User: The target is the anti-sigma-B factor antagonist from Staphylococcus epidermidis: MNLNIETITHDDFYEVKVGGELDVYTVPELEEVLVPMRQEGTHDVHVNLANVSYMDSTGLGLFVGTLKALNQNDKNLYILGVSERIGRLFDITGLKDLMHVNEGTEVE

The starting design is a 75-residue minibinder: SPEAARQQRALELLIELLQENNRGMREELARLEAQAKGPEDAAERKRKIAELMREGMARIRASFEEFWAREDAAQ

Folding the sequences together gives this model.
Amino acid sequence: MNLNIETITHDDFYEVKVGGELDVYTVPELEEVLVPMRQEGTHDVHVNLANVSYMDSTGLGLFVGTLKALNQNDKNLYILGVSERIGRLFDITGLKDLMHVNEGTEVE
Amino acid sequence: SPEAARQQRALELLIELLQENNRGMREELARLEAQAKGPEDAAERKRKIAELMREGMARIRASFEEFWAREDAAQ
Repeated sequence: MNLNIETITHDDFYEVKVGGELDVYTVPELEEVLVPMRQEGTHDVHVNLANVSYMDSTGLGLFVGTLKALNQNDKNLYILGVSERIGRLFDITGLKDLMHVNEGTEVE
Repeated sequence: SPEAARQQRALELLIELLQENNRGMREELARLEAQAKGPEDAAERKRKIAELMREGMARIRASFEEFWAREDAAQ
């Protein structure tokens, strides 16, 4: 099983477009993309989940770890394109109160 | 600020809870894969992982609710 991952570099942020199912099998593929970005700490990161049909808690763990690392460099993580179903995972964990999830129209 | 400190403690707790839950899911998946005998076992592994996720998310929610109750009582 593979994700579709497209990375676009903008002046002020990296855009990471993800497609497929984001789960225990596929999260490592996205992690390989996100780890260098969060360790570099020079850009905000926008992760677009519009084409993600399923996500489990391993995906949440990756995003929380990415958020923590980016915040250590005064950068932000934005999660965009979140469906209602996937949004419930952010609601259940309280992450919508702790990070930027597209429902809030946050634009940086 | 006191509010920023509370939010930071909440984030650290959530990271810890997610990491533990995800470790358990990965361990169970590895165990089930070692025992796999055919393609229908893949569907059963998927169902088991989904069940563990639902159970884990319920526990995380409960722990988070308890955390905030304690934080509010301490003010």

How does it sit on the target?

Reply: The predictions do not settle on a placement for this helical binder, so its starting contacts cannot be described reliably. All structures and outcomes here are computed, and none is measured.

User: Does Leu29→Arg make the binder stickier to the target?

Reply: No, it is predicted to be about equally sticky. A hydrophobic side chain on the binder's first helix becomes positively charged, but neither version docks convincingly, so there are no contacts to explain the result. The starting design remains the current lead.

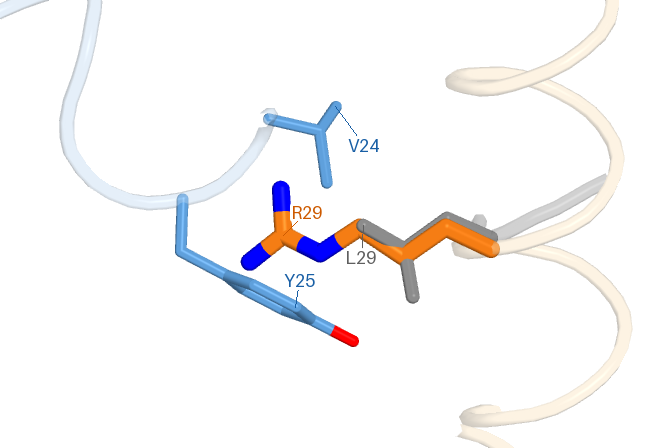
Binder Leu29→Arg near target Val24 and Tyr25, with the old side chain gray, the new one orange and target residues blue. Throughout, dashed lines are the polar contacts of just the one model drawn; some don't hold up in repeat predictions, and the text doesn't count them.

User: Imagine a mutant that differs from the current lead only by Met25→Lys. How would its affinity compare?

Reply: Its predicted affinity is roughly unchanged. Lysine is long and flexible like methionine but brings a charge to the first helix. The binder's placement stays uncertain, and the substitution is not kept.

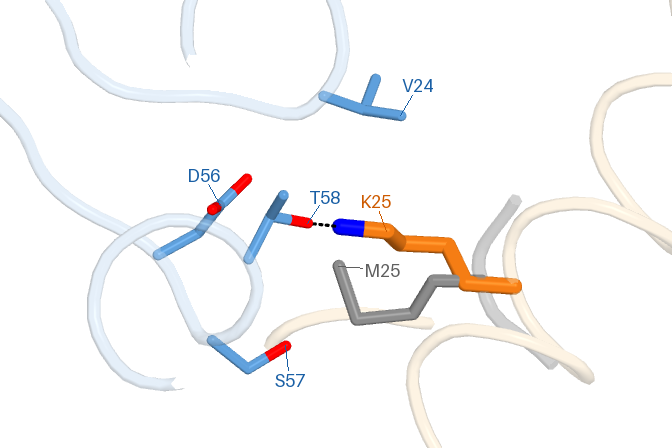
Binder Met25→Lys with target Val24, Asp56, Ser57 and Thr58.

User: Does Met25→His improve binding over the current lead?

Reply: No, predicted binding is on a par. A polar ring at the same position also leaves the docking unresolved, so the binder keeps Met25.

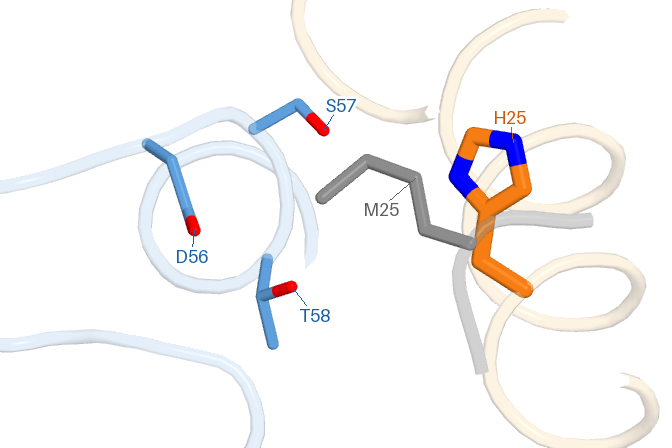
Binder Met25→His with target Asp56, Ser57 and Thr58.

User: How would you characterise the impact of Met53→Asn on the bound state?

Reply: The modelled bound state is greatly stabilised, and the binder now takes up a definite position. Asn53, on its second helix, rests against target Asp56 and hydrogen-bonds to both the backbone and the side chain of target Ser57, where a loop runs into a helix. A short amide can donate and accept hydrogen bonds in a way methionine cannot, which probably anchors the binder here. This mutant becomes the current lead.

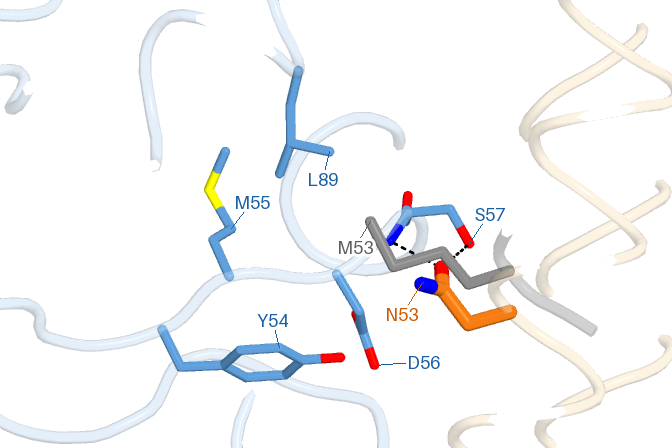
Binder Met53→Asn with target Tyr54, Met55, Asp56, Ser57 and Leu89.

User: Does Leu11→Pro hurt binding?

Reply: Yes, it hurts predicted binding badly. Leu11, on the binder's first helix, nestles against target Leu67 and Leu98, whereas proline reaches only Leu98. Binder Phe64 also loses its contact with target Thr93. Proline lacks the backbone hydrogen that helps hold a helix together, so a distorted helix may add to the lost packing. Leu11 stays.

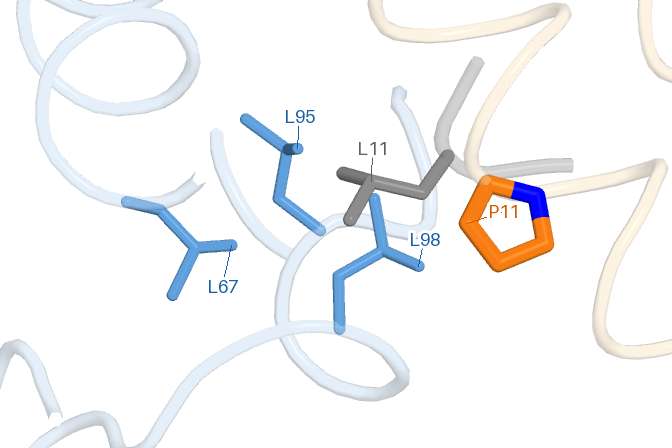
Binder Leu11→Pro with target Leu67, Leu95 and Leu98.

User: Do Leu18→Val and Arg45→Trp together make the binder stickier?

Reply: No, it is expected to be about as sticky as the current lead. On the first helix, Leu18 covers target Leu60, Gly61 and Val64, and the shorter valine gives up Val64. Position 45, on the second helix, only grazes target Tyr25 with either side chain.

Elsewhere, binder Leu14 picks up target Val64, and binder Trp68 leans on target Thr93 and hydrogen-bonds to its backbone. Binder Met25 and Met57 lose target Thr58 and Leu60, respectively. These shifts may cancel out, and neither substitution is kept.

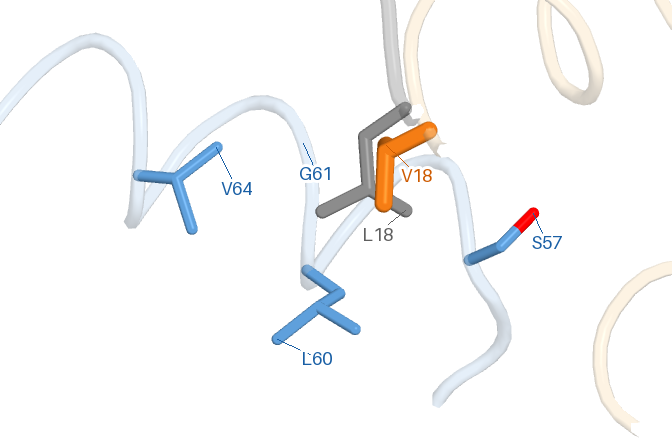
Binder Leu18→Val with target Ser57, Leu60, Gly61 and Val64.

User: Suppose the only change is Ala50→Arg. How would the affinity compare?

Reply: Predicted affinity is higher than the current lead's. Ala50, on the binder's second helix, has no lasting contact with the target. Arginine is long enough to lie against target Tyr54 and form a salt bridge with target Glu21, which plausibly explains the gain. Binder Asn22 also meets target Ser57, while binder Met25 lets go of target Thr58. Arg50 is carried forward with Asn53.

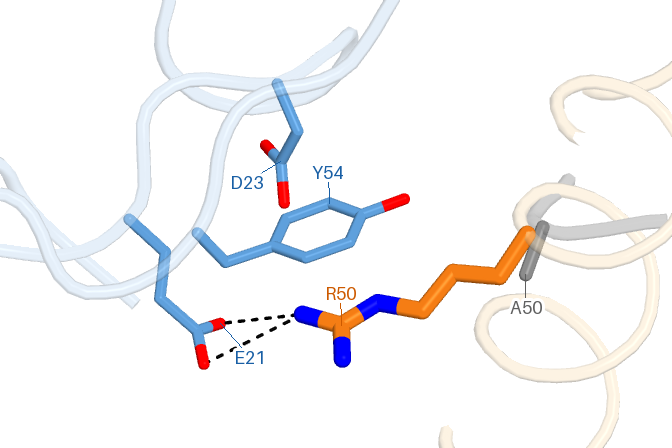
Binder Ala50→Arg with target Glu21, Asp23 and Tyr54.

User: Is binding improved in the mutant with Leu14→Tyr and Arg50→Tyr?

Reply: No, predicted binding declines sharply. On the binder's first helix, Tyr14 keeps leucine's contacts with target Thr93 and Leu95, adding target Leu98 and a hydrogen bond to the Thr93 backbone. Binder Tyr50, however, holds neither target Glu21 nor Tyr54. Losing arginine's contacts is a likely cause, but the bulkier ring at 14 could also carry a cost, and this mutant cannot separate the two. Both are dropped.

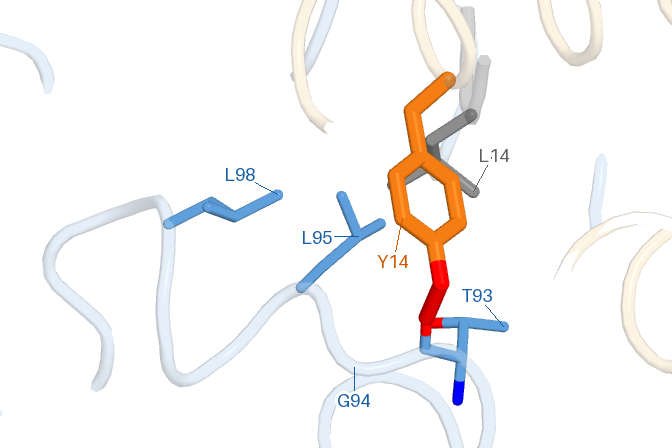
Binder Leu14→Tyr with target Thr93, Gly94, Leu95 and Leu98.

User: What does Asn53→Gln do to the bound state?

Reply: The modelled bound state is destabilised. Glutamine retains the contact with target Asp56 and the hydrogen bonds to target Ser57, and even presses against that serine, so the contacts alone do not explain the decline. Its extra methylene may make the amide harder to hold in place. The current lead keeps Asn53.

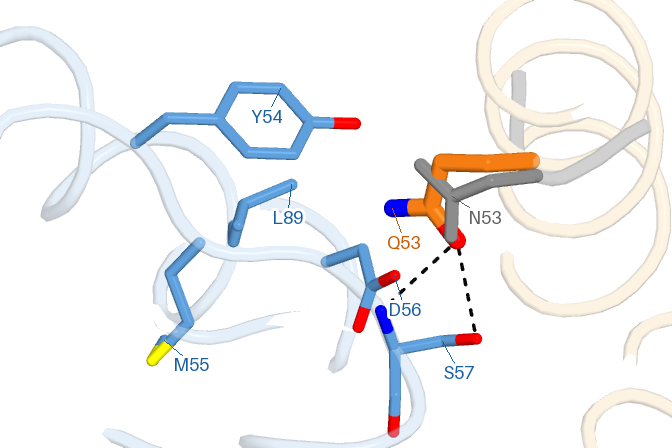
Binder Asn53→Gln with target Tyr54, Met55, Asp56, Ser57 and Leu89.

User: Does Asn53→Lys hurt binding?

Reply: Yes, the predicted harm is large. Lysine stays against target Asp56 and forms a salt bridge with it, but the hydrogen bonds to target Ser57 disappear. Binder Asn22 also leaves that serine, and binder Lys46 and Arg50 lose their salt bridges to target Glu21, although binder Leu11 gains contact with target Leu67. Charge pairing seems a poor replacement for a well-placed amide here, and the mutant is set aside.

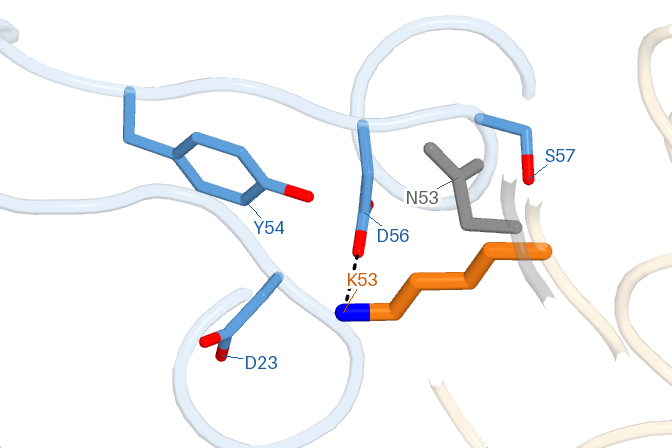
Binder Asn53→Lys with target Asp23, Tyr54, Asp56 and Ser57.

User: Is the binder stickier with Glu12→Asn?

Reply: No, it is computed to be about equally sticky. Neither side chain at this first-helix position engages the target consistently in this comparison, which may be why removing the charge matters little. Glu12 stays.

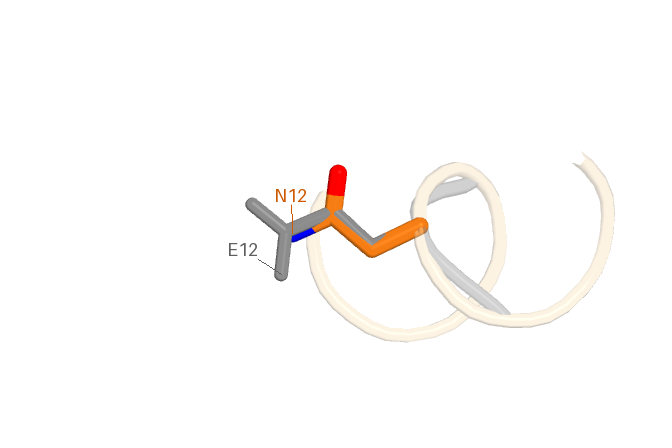
Binder Glu12→Asn, with no target residue close enough to be drawn.

User: Picture the current lead with just Ile15→Asp. How would its affinity compare?

Reply: It has higher predicted affinity. Ile15, on the binder's first helix, sits against target Val64. Aspartate preserves that contact and also meets target Lys68, forming a salt bridge. Nearby, binder Ala10 gains target Leu98, and binder Leu11 gains target Leu67 and Lys68. An acid probably suits this spot because a lysine borders the target's hydrophobic patch. Asp15 joins the current lead.

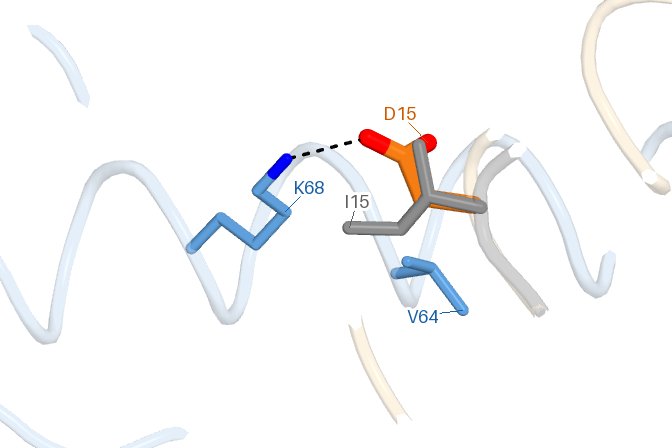
Binder Ile15→Asp with target Val64 and Lys68.

User: Compared with that lead, does Gln7→Met improve binding?

Reply: No, binding is predicted to be on a par. Early in the first helix, both side chains touch target Leu98, but methionine cannot make glutamine's hydrogen bond to the backbone of target Asp97. Binder Leu14 gains target Val64, while binder Ala10 and Met57 lose target Leu98 and Leu60, respectively. The hydrogen bond appears dispensable, but with no overall gain, Gln7 stays.

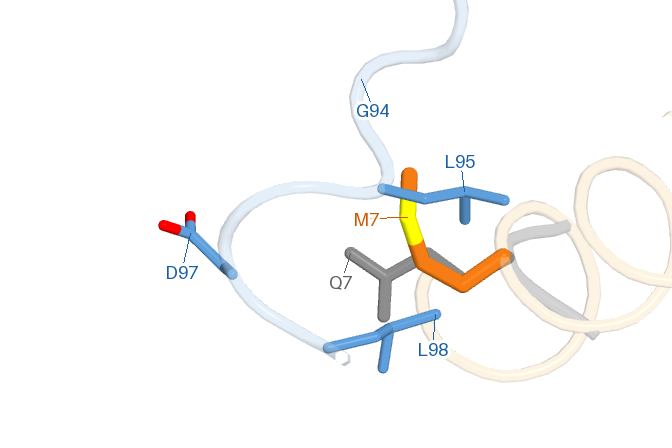
Binder Gln7→Met with target Gly94, Leu95, Asp97 and Leu98.

User: How does Arg45→Val affect the bound state?

Reply: The computed bound state is essentially unaltered. Valine, like arginine, merely brushes target Tyr25. Binder Arg50 gains a salt bridge with target Asp23, yet that brings no clear benefit, and the substitution is not adopted.

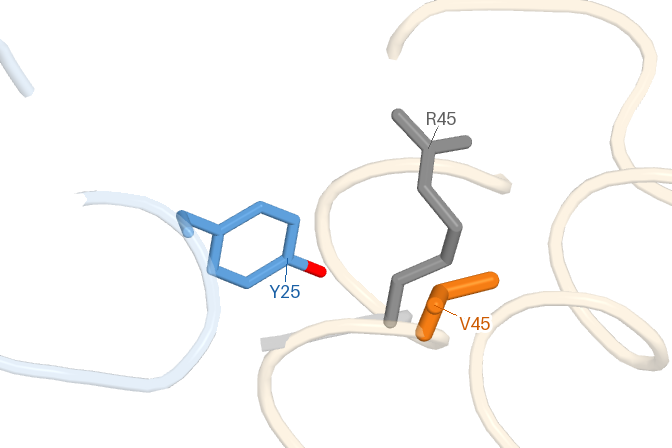
Binder Arg45→Val with target Tyr25.

User: Does Ala58→Arg hurt binding?

Reply: No, predicted binding is essentially unchanged. Neither residue at this second-helix position finds a steady partner on the target, suggesting that added positive charge is not useful by itself. The binder keeps Ala58.

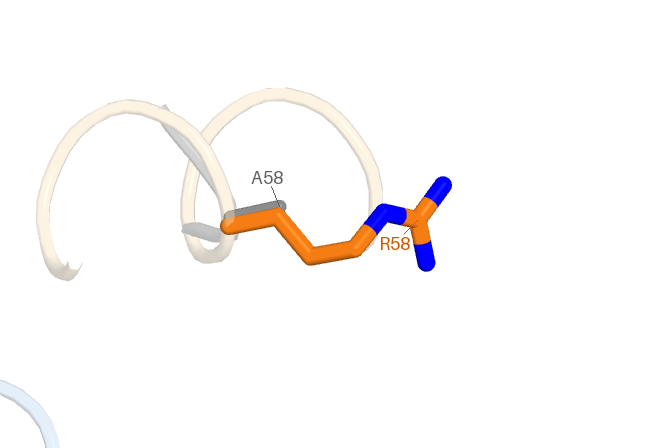
Binder Ala58→Arg, with no target residue near enough to appear.

User: Does Met25→Ile make the binder stickier?

Reply: No, it is modelled as about equally sticky. Binder Met25 skims target Val24, Asp56 and Ser57, while the branched isoleucine settles against Val24 alone. That looks like an even trade, and the current lead is unchanged.

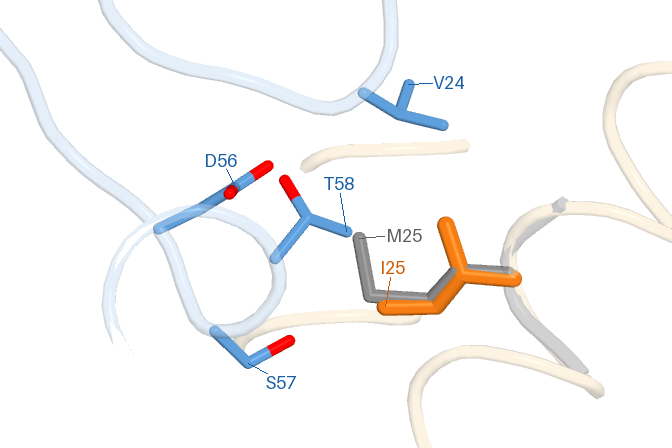
Binder Met25→Ile with target Val24, Asp56, Ser57 and Thr58.

User: Imagine a mutant carrying both Arg45→Ile and Phe64→Leu. How would its affinity compare?

Reply: Its predicted affinity is higher than the current lead's. Both positions lie on the binder's second helix. Ile45 still only grazes target Tyr25, and Leu64 rests on target Thr93 as phenylalanine does, while binder Ala10 loses target Leu98. These contacts do not account for the gain. The neutral result for valine at 45 hints at position 64, but neither substitution is tested alone, so the credit belongs to the pair. Both are kept.

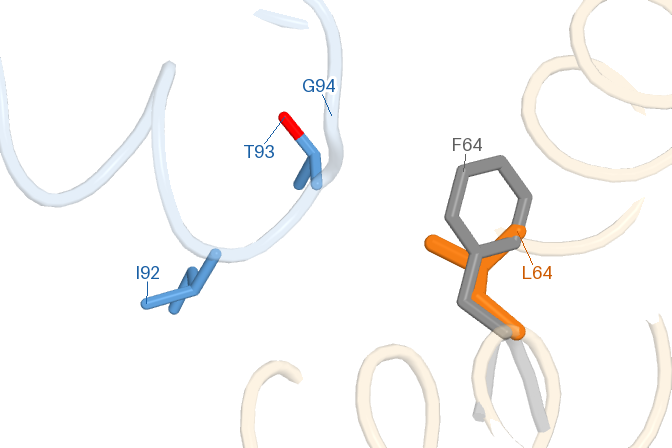
Binder Phe64→Leu with target Ile92, Thr93 and Gly94.

User: Which design ranks best overall?

Reply: It is the one combining Ile15→Asp, Arg45→Ile, Ala50→Arg, Met53→Asn and Phe64→Leu. It is predicted to bind far better than the starting design, through a confidently modelled interface.

Its sequence is: SPEAARQQRALELLDELLQENNRGMREELARLEAQAKGPEDAAEIKRKIRELNREGMARIRASLEEFWAREDAAQ

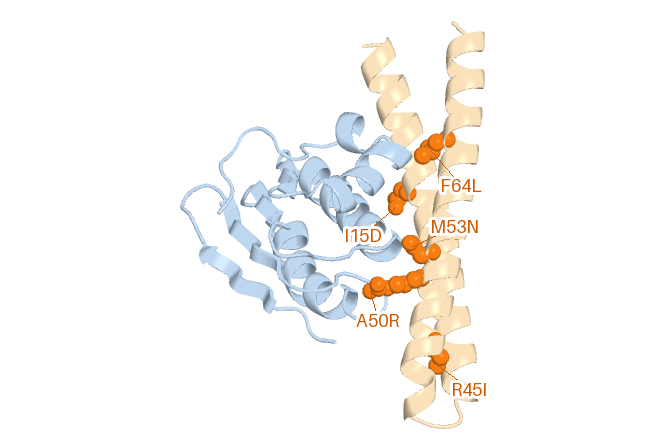
The whole final complex, with the target pale blue, the binder pale orange and the side chains that differ from the start as orange spheres.

User: What does this target want from a binder?

Reply: The predictions favor a short amide at binder position 53, hydrogen-bonded to target Ser57, with asparagine ahead of glutamine and far ahead of lysine or methionine. In the best design, binder Asn21 and Asn22 hydrogen-bond to the same serine.

They also favor charges that have a partner within reach. Arginine at binder position 50 lies on target Tyr54 and joins binder Lys46 in pairing with target Glu21. Aspartate at binder position 15 pairs with target Lys68, as binder Glu12 also does in the best design.

Hydrophobic side chains carry much of the remaining interface. Binder Leu11, Leu14, Leu18, Met57 and Leu64 cover the helical surface around target Leu60, Leu67, Ile92, Thr93, Leu95 and Leu98, while binder Leu29 meets target Val24 and Tyr25. The single substitutions tried at binder positions 7, 12, 25, 45 and 58 make little predicted difference.

The predictions argue against proline at binder position 11, longer side chains at 53 even when they offer a salt bridge, and the combination of tyrosines at 14 and 50.